Student: Which surface of the target does this antibody Fv cover?

Tutor: A mostly helical patch, with some neighboring strand and loop, on a NIPSNAP domain-containing protein from Hyphomicrobiales. All the structures and binding outcomes here are computed from models, not measured.

Student: The target sequence is: MAIFEMRTYTIRVGLLQDYLNLYHAEGHAIHCRFLGPSVAWFCSEVGELNQVIMIWRYDSHQDREERRERLYADPGWLAFIPKTRAFIERMENRIVKPAFFSPLQ

The starting Fv is: VH: EVQLVESGPSLVKPSQTLSLTCSVTGDSITSDDGNWIRKFPGNKLEFMGYIDSSGKTYYKPSLKSRISITRDTSKNQYFLQLNSVTAEDTATYYCARPYVPKKKKGDFLGYWGQGTSVTVSS VL: DIQMTQTTSSLSASLGDGITISCRASQDIESQLNWYQQKPDGTVKLLIYYSKFLASGVPSRFSGSGSGTDYSLTISNLEQEDIATYFCQQWVLLPMTFGGGTKLEIK

Co-folded model of the target and the binder:
């Protein structure tokens, strides 16, 4: 049964665009190589500011574990992720299943 | 092989400034971060802060008003200053650098000094 | 700050046994967890990084596992040199934080 992981990062004030530029330039391709294409990426428009929301789809919890394990073994990924720490103030994660009527399955 | 050696006073009086030096051999301090960690009596570890390869610092928020981390690239040394110390600052102080198989950056503290014991008392 | 919990503060085991040390994070740390060994003389050594990868020179009898909030260090075929205190440490968010440690004794 497919699962979706919704990740919300709160980025330190004033650094949102710099974070997106860094991730796009150095992390995005690697991330997608191991996890597949992301479902969506959003930035805050109204409400709590300075947030990035990304959504990933996996075939199962085991599939998520296996893909992430390969990701964290990749030297390029290990070189990238430390660069993001100065940008991220908070990380939140929610894993959900689609309702039977959801257009995303 | 990268080696780190902490040095400084073993006894500091309350309200004074604790000043420690970390001397690094086997690699340039400009190639990665320098981290300060302390171990309290009772074996609890606390990350205090770091200075990165460009000289920019990060300090744990609870220490930010009292801590300063600097370096001297010509001597290949890091420095820690902790102002207004109390008995609660009694600890063994370590400097540490990231683990470096193919990557220079990260918080895998693979190289630690031996530690220097500091007591804060009257 | 992310709280790291090692509920077992000490363990006793015999030479040749296997043991498992647990570590729990207050939130998902995405496998960004390290294990350190502190010998009785106070020296500290990195054992495992990214929850499962052995640091250079660490024997294969050490292994790490886990994901999300729950992680483990397993030591098989215990040797006298394994007497130490073992700490987990997260590095996903600043400030880095450590578990309270698990002291291993060989009887």
């Amino acid at each position: 049964m497919a699962i979706f992981e919704m990740r919300t990062y709160t980025i330190r004030v004033g650094l949102l665009q710099d974070y997106l530029n860094l991730y796009h330039a150095e992390g995005h391709a690697i991330h997608c190589r191991f996890l597949g294409p992301s479902v969506a990426w959003f930035c805050s428009e109204v409400g709590e500011l300075n947030q990035v929301i990304m959504i990933w789809r996996y075939d199962s919890h085991q599939d998520r574990e296996e893909r992430r394990e390969r990701l964290y073994a990749d030297p390029g990924w290990l070189a990238f992720i430390p660069k993001t720490r100065a940008f991220i103030e908070r990380m939140e994660n929610r894993i959900v299943k689609p309702a039977f009527f959801s257009p995303l399955q | 092989e990268v080696q780190l050696v902490e040095s400084g006073p073993s006894l500091v009086k309350p309200s004074q400034t604790l000043s420690l030096t970390c001397s690094v051999t086997g690699d340039s301090i400009t190639s990665d971060d320098g981290n300060w960690i302390r171990k309290f009596p009772g074996n609890k570890l606390e990350f205090m802060g770091y200075i990165d390869s460009s000289g920019k610092t990060y300090y744990k928020p609870s220490l930010k008003s009292r801590i300063s981390i600097t370096r001297d690239t010509s001597k290949n040394q890091y420095f820690l200053q902790l102002n207004s110390v109390t008995a609660e600052d009694t600890a063994t102080y370590y400097c540490a650098r990231p683990y470096v198989p193919k990557k220079k950056k990260g918080d895998f503290l693979g190289y630690w000094g031996q530690g220097t014991s500091v007591t804060v008392s009257s | 700050d992310i709280q790291m919990t090692q509920t077992t503060s000490s363990l006793s085991a015999s030479l040749g046994d296997g043991i498992t040390i647990s570590c729990r994070a207050s939130q998902d740390i995405e496998s960004q967890l390290n294990w350190y060994q502190q010998k009785p003389d106070g020296t500290v050594k990195l054992l495992i990084y990214y929850s499962k990868f052995l640091a250079s020179g660490v024997p294969s009898r050490f292994s790490g596992s886990g994901s999300g909030t729950d992680y483990s260090l397993t030591i098989s075929n215990l040797e006298q040199e394994d007497i130490a205190t073992y700490f987990c440490q997260q590095w996903v968010l600043l400030p880095m934080t450590f578990g309270g440690g698990t002291k291993l004794e060989i009887k």

Where do they meet?

Tutor: Binder residues carry HC or LC for heavy or light chain, numbered sequentially along each; unlabelled residues are the target's. LC E30 forms salt bridges with R7 and R68, LC Y50 lies against Y72 and L78, and the LC CDR3 loop covers R85, I88 and M91.

Student: What do LC W91D and LC M96Y do?

Tutor: LC W91 rests against R85 and makes a backbone hydrogen bond to it, while LC M96 has no lasting contact. The mutant is predicted to bind more tightly and becomes the current lead. LC D91 keeps that bond and adds a salt bridge, and LC Y96 grazes R85. Charge pairing probably helps, though neither change is tested alone.

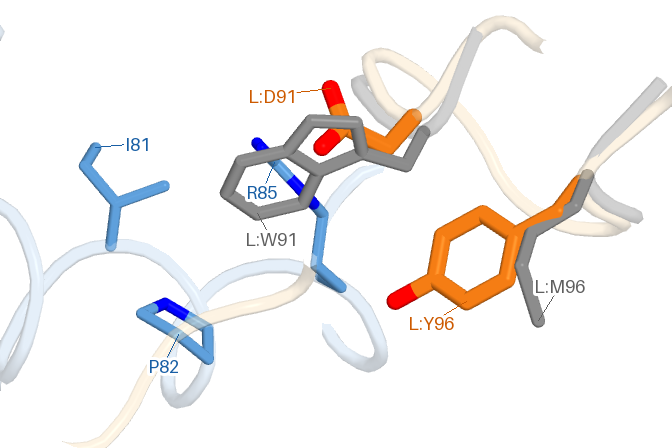
LC W91D and LC M96Y near target I81, P82 and R85, with old side chains gray, new ones orange and target residues blue. Only one of the repeated predictions is pictured each time, with dashes for its possible hydrogen bonds; a bond that most other predictions lack is treated as absent in the text.

Student: And LC Y50N with LC Y96N?

Tutor: LC Y50 contacts Y72, and LC Y96 only brushes R85. Predicted binding is far worse. The model cannot place the binder reliably, so blaming the lost aromatic surface is only an inference.

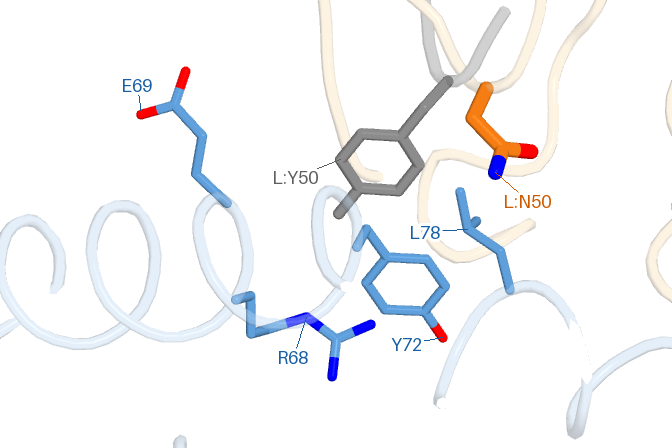
LC Y50N with target R68, E69, Y72 and L78.

Student: What about LC V92I?

Tutor: LC V92, in CDR3, just reaches R85 and M91. This change is predicted to stabilize the complex and joins the current lead. LC I92 sits against M91, its extra carbon plausibly filling a gap beside that nonpolar side chain. LC Q32 also gains a hydrogen bond to Y72.

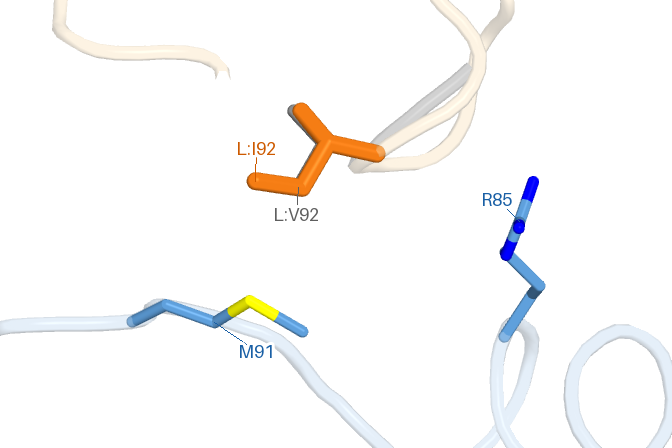
LC V92I with target R85 and M91.

Student: How do HC D107Y and LC D91G fare?

Tutor: Both aspartates form salt bridges with R85, and HC D107, in CDR3, also touches P82. The mutant is predicted to bind more weakly than the current lead. HC Y107 reaches L78 and P82, but both salt bridges vanish, probably leaving R85 short of partners.

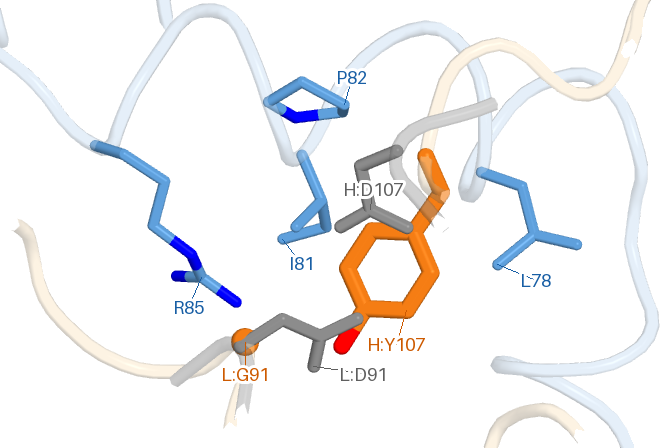
HC D107Y and LC D91G with target L78, I81, P82 and R85.

Student: Suppose we make LC Q32D and LC Y50F?

Tutor: LC Q32, in CDR1, hydrogen-bonds to Y72 and R85, and both old residues lean on Y72. The pair is predicted to destabilize the complex greatly, and no dependable binding geometry emerges. Aspartate's shorter reach or the missing tyrosine hydroxyl could be responsible.

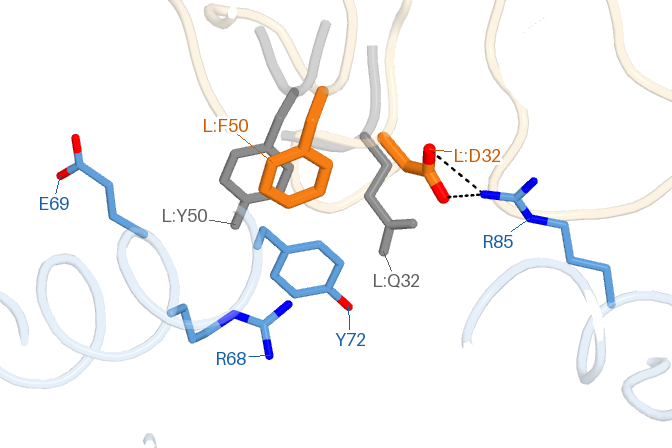
LC Q32D and LC Y50F with target R68, E69, Y72 and R85.

Student: What happens with HC F108L and LC Y96H?

Tutor: HC F108 touches L78, and LC Y96 skims R85. Predicted binding is about the same, so the current lead stays. HC L108 loses the contact and LC H96 still skims R85, suggesting that neither old side chain is essential.

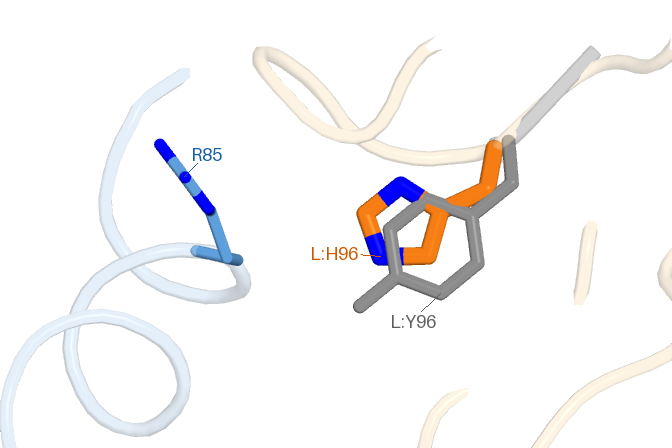
LC Y96H with target R85.

Student: And HC F108W with LC Y50W?

Tutor: The old rings meet L78 and Y72, respectively. This mutant is predicted to bind far more weakly. The tryptophans keep those partners, but LC Q32 loses its hold on Y72. The extra bulk may displace neighboring contacts.

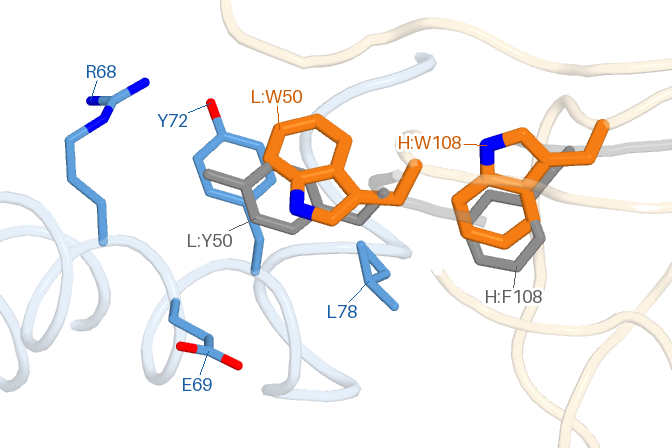
LC Y50W and HC F108W with target R68, E69, Y72 and L78.

Student: What comes of HC K102E and HC D107E?

Tutor: HC K102 has no persistent contact, while HC D107 touches P82 and pairs with R85. Predicted binding is essentially unchanged, and neither change is kept. HC E102 stays unengaged and HC E107 preserves both contacts, so either acid seems to fit.

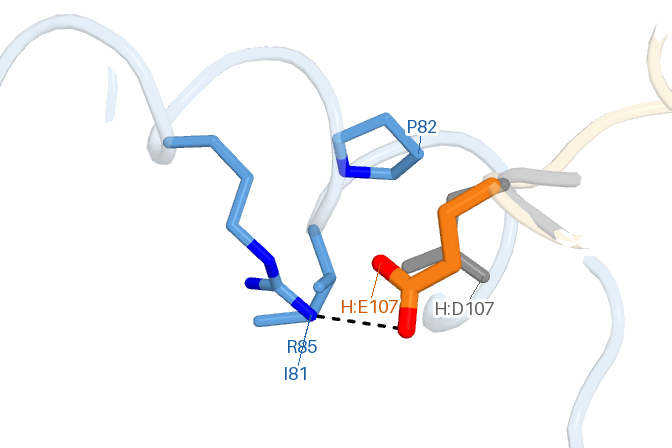
HC D107E with target I81, P82 and R85.

Student: How about HC K104F and LC E30W?

Tutor: HC K104 touches P75. LC E30 bridges R7 and R68, although it lies near the similarly charged E5. The mutant is predicted to bind much worse, and its placement is uncertain. Tryptophan cannot neutralize those arginines, a likely cost, but the HC change may contribute.

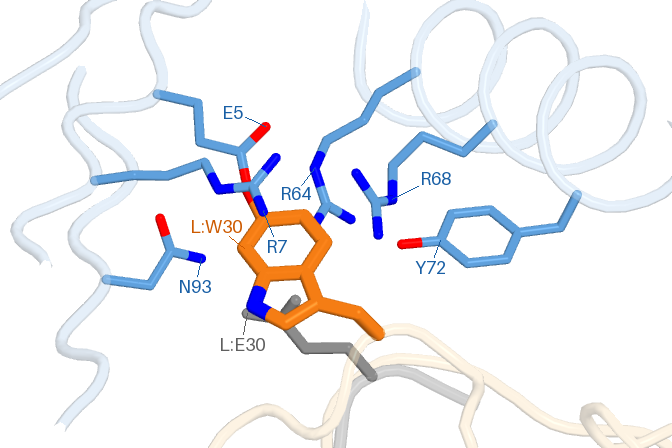
LC E30W with target E5, R7, R64, R68, Y72 and N93.

Student: What do LC Y50D and LC Y96K give?

Tutor: The tyrosines contact Y72 and, lightly, R85. Replacing them is predicted to destabilize the complex severely. The binder moves, neither new residue holds a contact, and LC Q32 leaves Y72. Aspartate is probably a poor neighbor for that ring, and lysine may be repelled by R85.

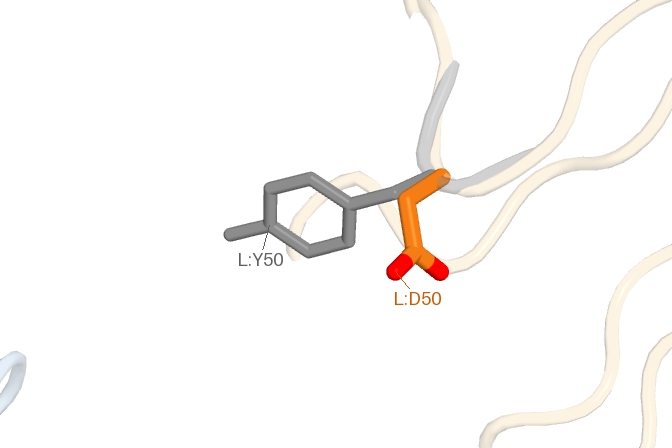
LC Y50D, with the old binder overlaid on the new pose and no target residue near enough to draw.

Student: And LC Q32E alone?

Tutor: LC Q32 lies against Y72 and hydrogen-bonds to it and R85. The mutant is predicted to bind worse. Yet LC E32 keeps the Y72 contacts and forms a salt bridge with R85, so the contacts don't explain the result. Perhaps burying another charge costs more than it returns.

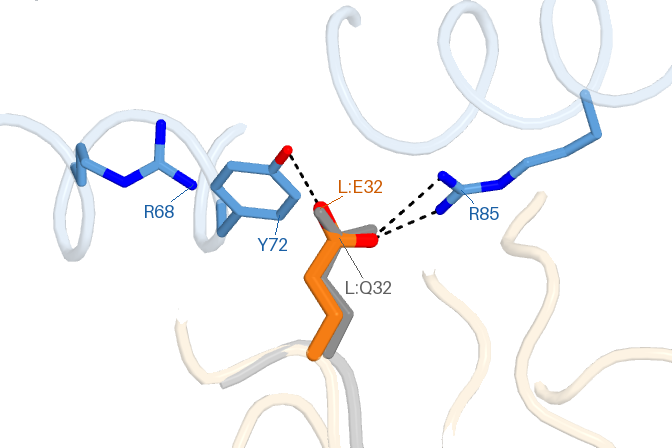
LC Q32E with target R68, Y72 and R85.

Student: What about LC I92V with LC L93W?

Tutor: Both old residues nestle against M91. The prediction is much weaker binding, with no trustworthy arrangement of the complex. Valine undoes an earlier gain, and tryptophan may be too large here.

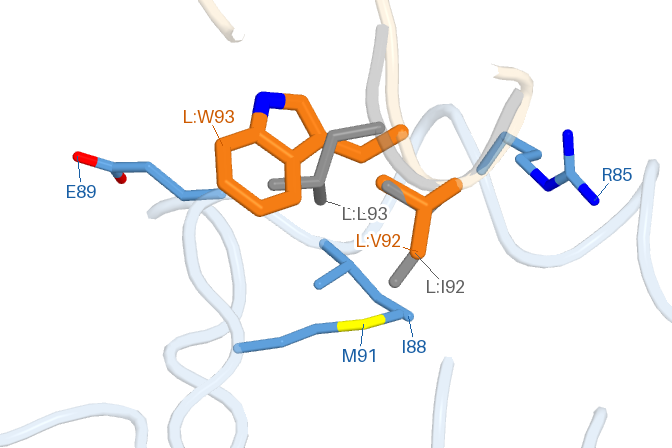
LC L93W and LC I92V overlaid on the earlier pose, with target R85, I88, E89 and M91.

Student: How do HC D107N and LC E30Y compare?

Tutor: HC D107 pairs with R85, and LC E30 with R7 and R68. This mutant is predicted to bind far worse than the current lead, and the model leaves its position unresolved. Removing acids from two basic sites is a plausible cause, but their effects cannot be separated.

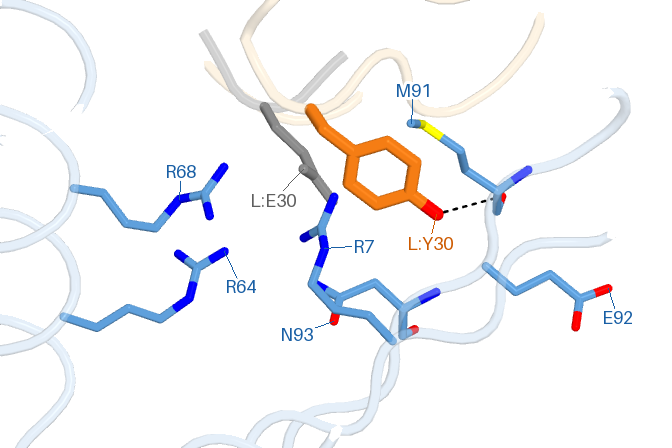
LC E30Y with target R7, R64, R68, M91, E92 and N93.

Student: And HC D107Q with LC S31F?

Tutor: HC D107 contacts P82 and R85, while LC S31, in CDR1, has no regular partner. The mutant is predicted to bind better and becomes the current lead. The binder shifts, with LC F31 lying across R68, E69 and Y72, and HC Q107 against P82 and R85. LC Q32 releases Y72, while R85 gains a salt bridge from HC D33 and a hydrogen bond from HC Y50. The ring's coverage of the helix and R85's new partners may outweigh the lost salt bridge, though neither change can take sole credit.

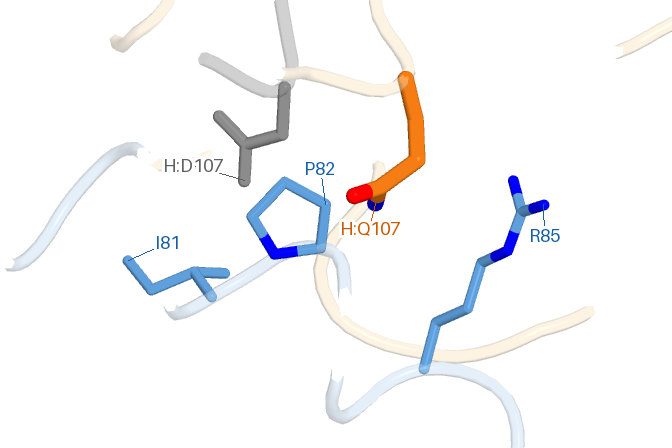
HC D107Q with target I81, P82 and R85.

Student: What do LC E30D and LC F53L do?

Tutor: LC E30 now bridges R7 and R68 and hydrogen-bonds to Y72; LC F53 is at the fringe of Y72 and L78. The pair is predicted to destabilize the complex sharply. The binder shifts again, and LC L53 meets E69, Y72 and A73. LC D30 pairs with R7, R64 and R68, but approaches E5 and lacks the Y72 bond. HC D33 and HC Y50 also lose R85. Glutamate's length may therefore matter as well as its charge.

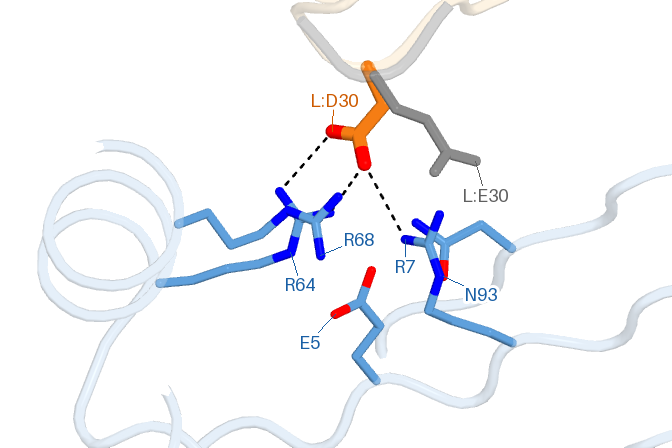
LC E30D, with the old binder overlaid on the new pose, and target E5, R7, R64, R68 and N93.

Student: Which design is best overall?

Tutor: The one carrying LC W91D, LC M96Y, LC V92I, LC S31F and HC D107Q. It is predicted to bind far more tightly than the start, with a confidently modeled interface.

Its sequence is: VH: EVQLVESGPSLVKPSQTLSLTCSVTGDSITSDDGNWIRKFPGNKLEFMGYIDSSGKTYYKPSLKSRISITRDTSKNQYFLQLNSVTAEDTATYYCARPYVPKKKKGQFLGYWGQGTSVTVSS VL: DIQMTQTTSSLSASLGDGITISCRASQDIEFQLNWYQQKPDGTVKLLIYYSKFLASGVPSRFSGSGSGTDYSLTISNLEQEDIATYFCQQDILLPYTFGGGTKLEIK

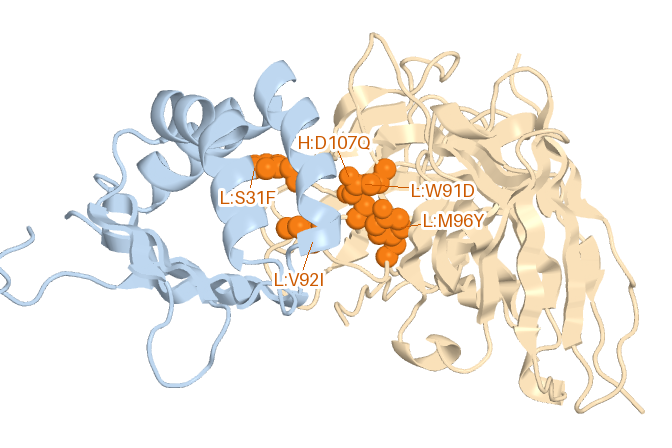
The final complex, with the target pale blue, the binder pale orange and side chains differing from the start as orange spheres.

Student: So what does this target want?

Tutor: The predictions favor glutamate at LC 30 for R7 and R68, phenylalanine at LC 31 over the R68 to Y72 stretch, and tyrosine at LC 50, which ends up against L78. M91 suits medium-sized aliphatic residues, LC I92 and LC L93, with LC I92 the only gain shown in isolation. R85 favors an acid amid polar and aromatic neighbors, here HC D33, HC Y50, HC Q107 and LC Y96, although the acid's position can vary.

The predictions argue against acids at LC 32, tryptophan at LC 93, stripping R85 of its salt bridges, and replacing LC E30 or LC Y50. Apart from LC Q32E, those warnings rest on paired changes, so they are less certain for any single position.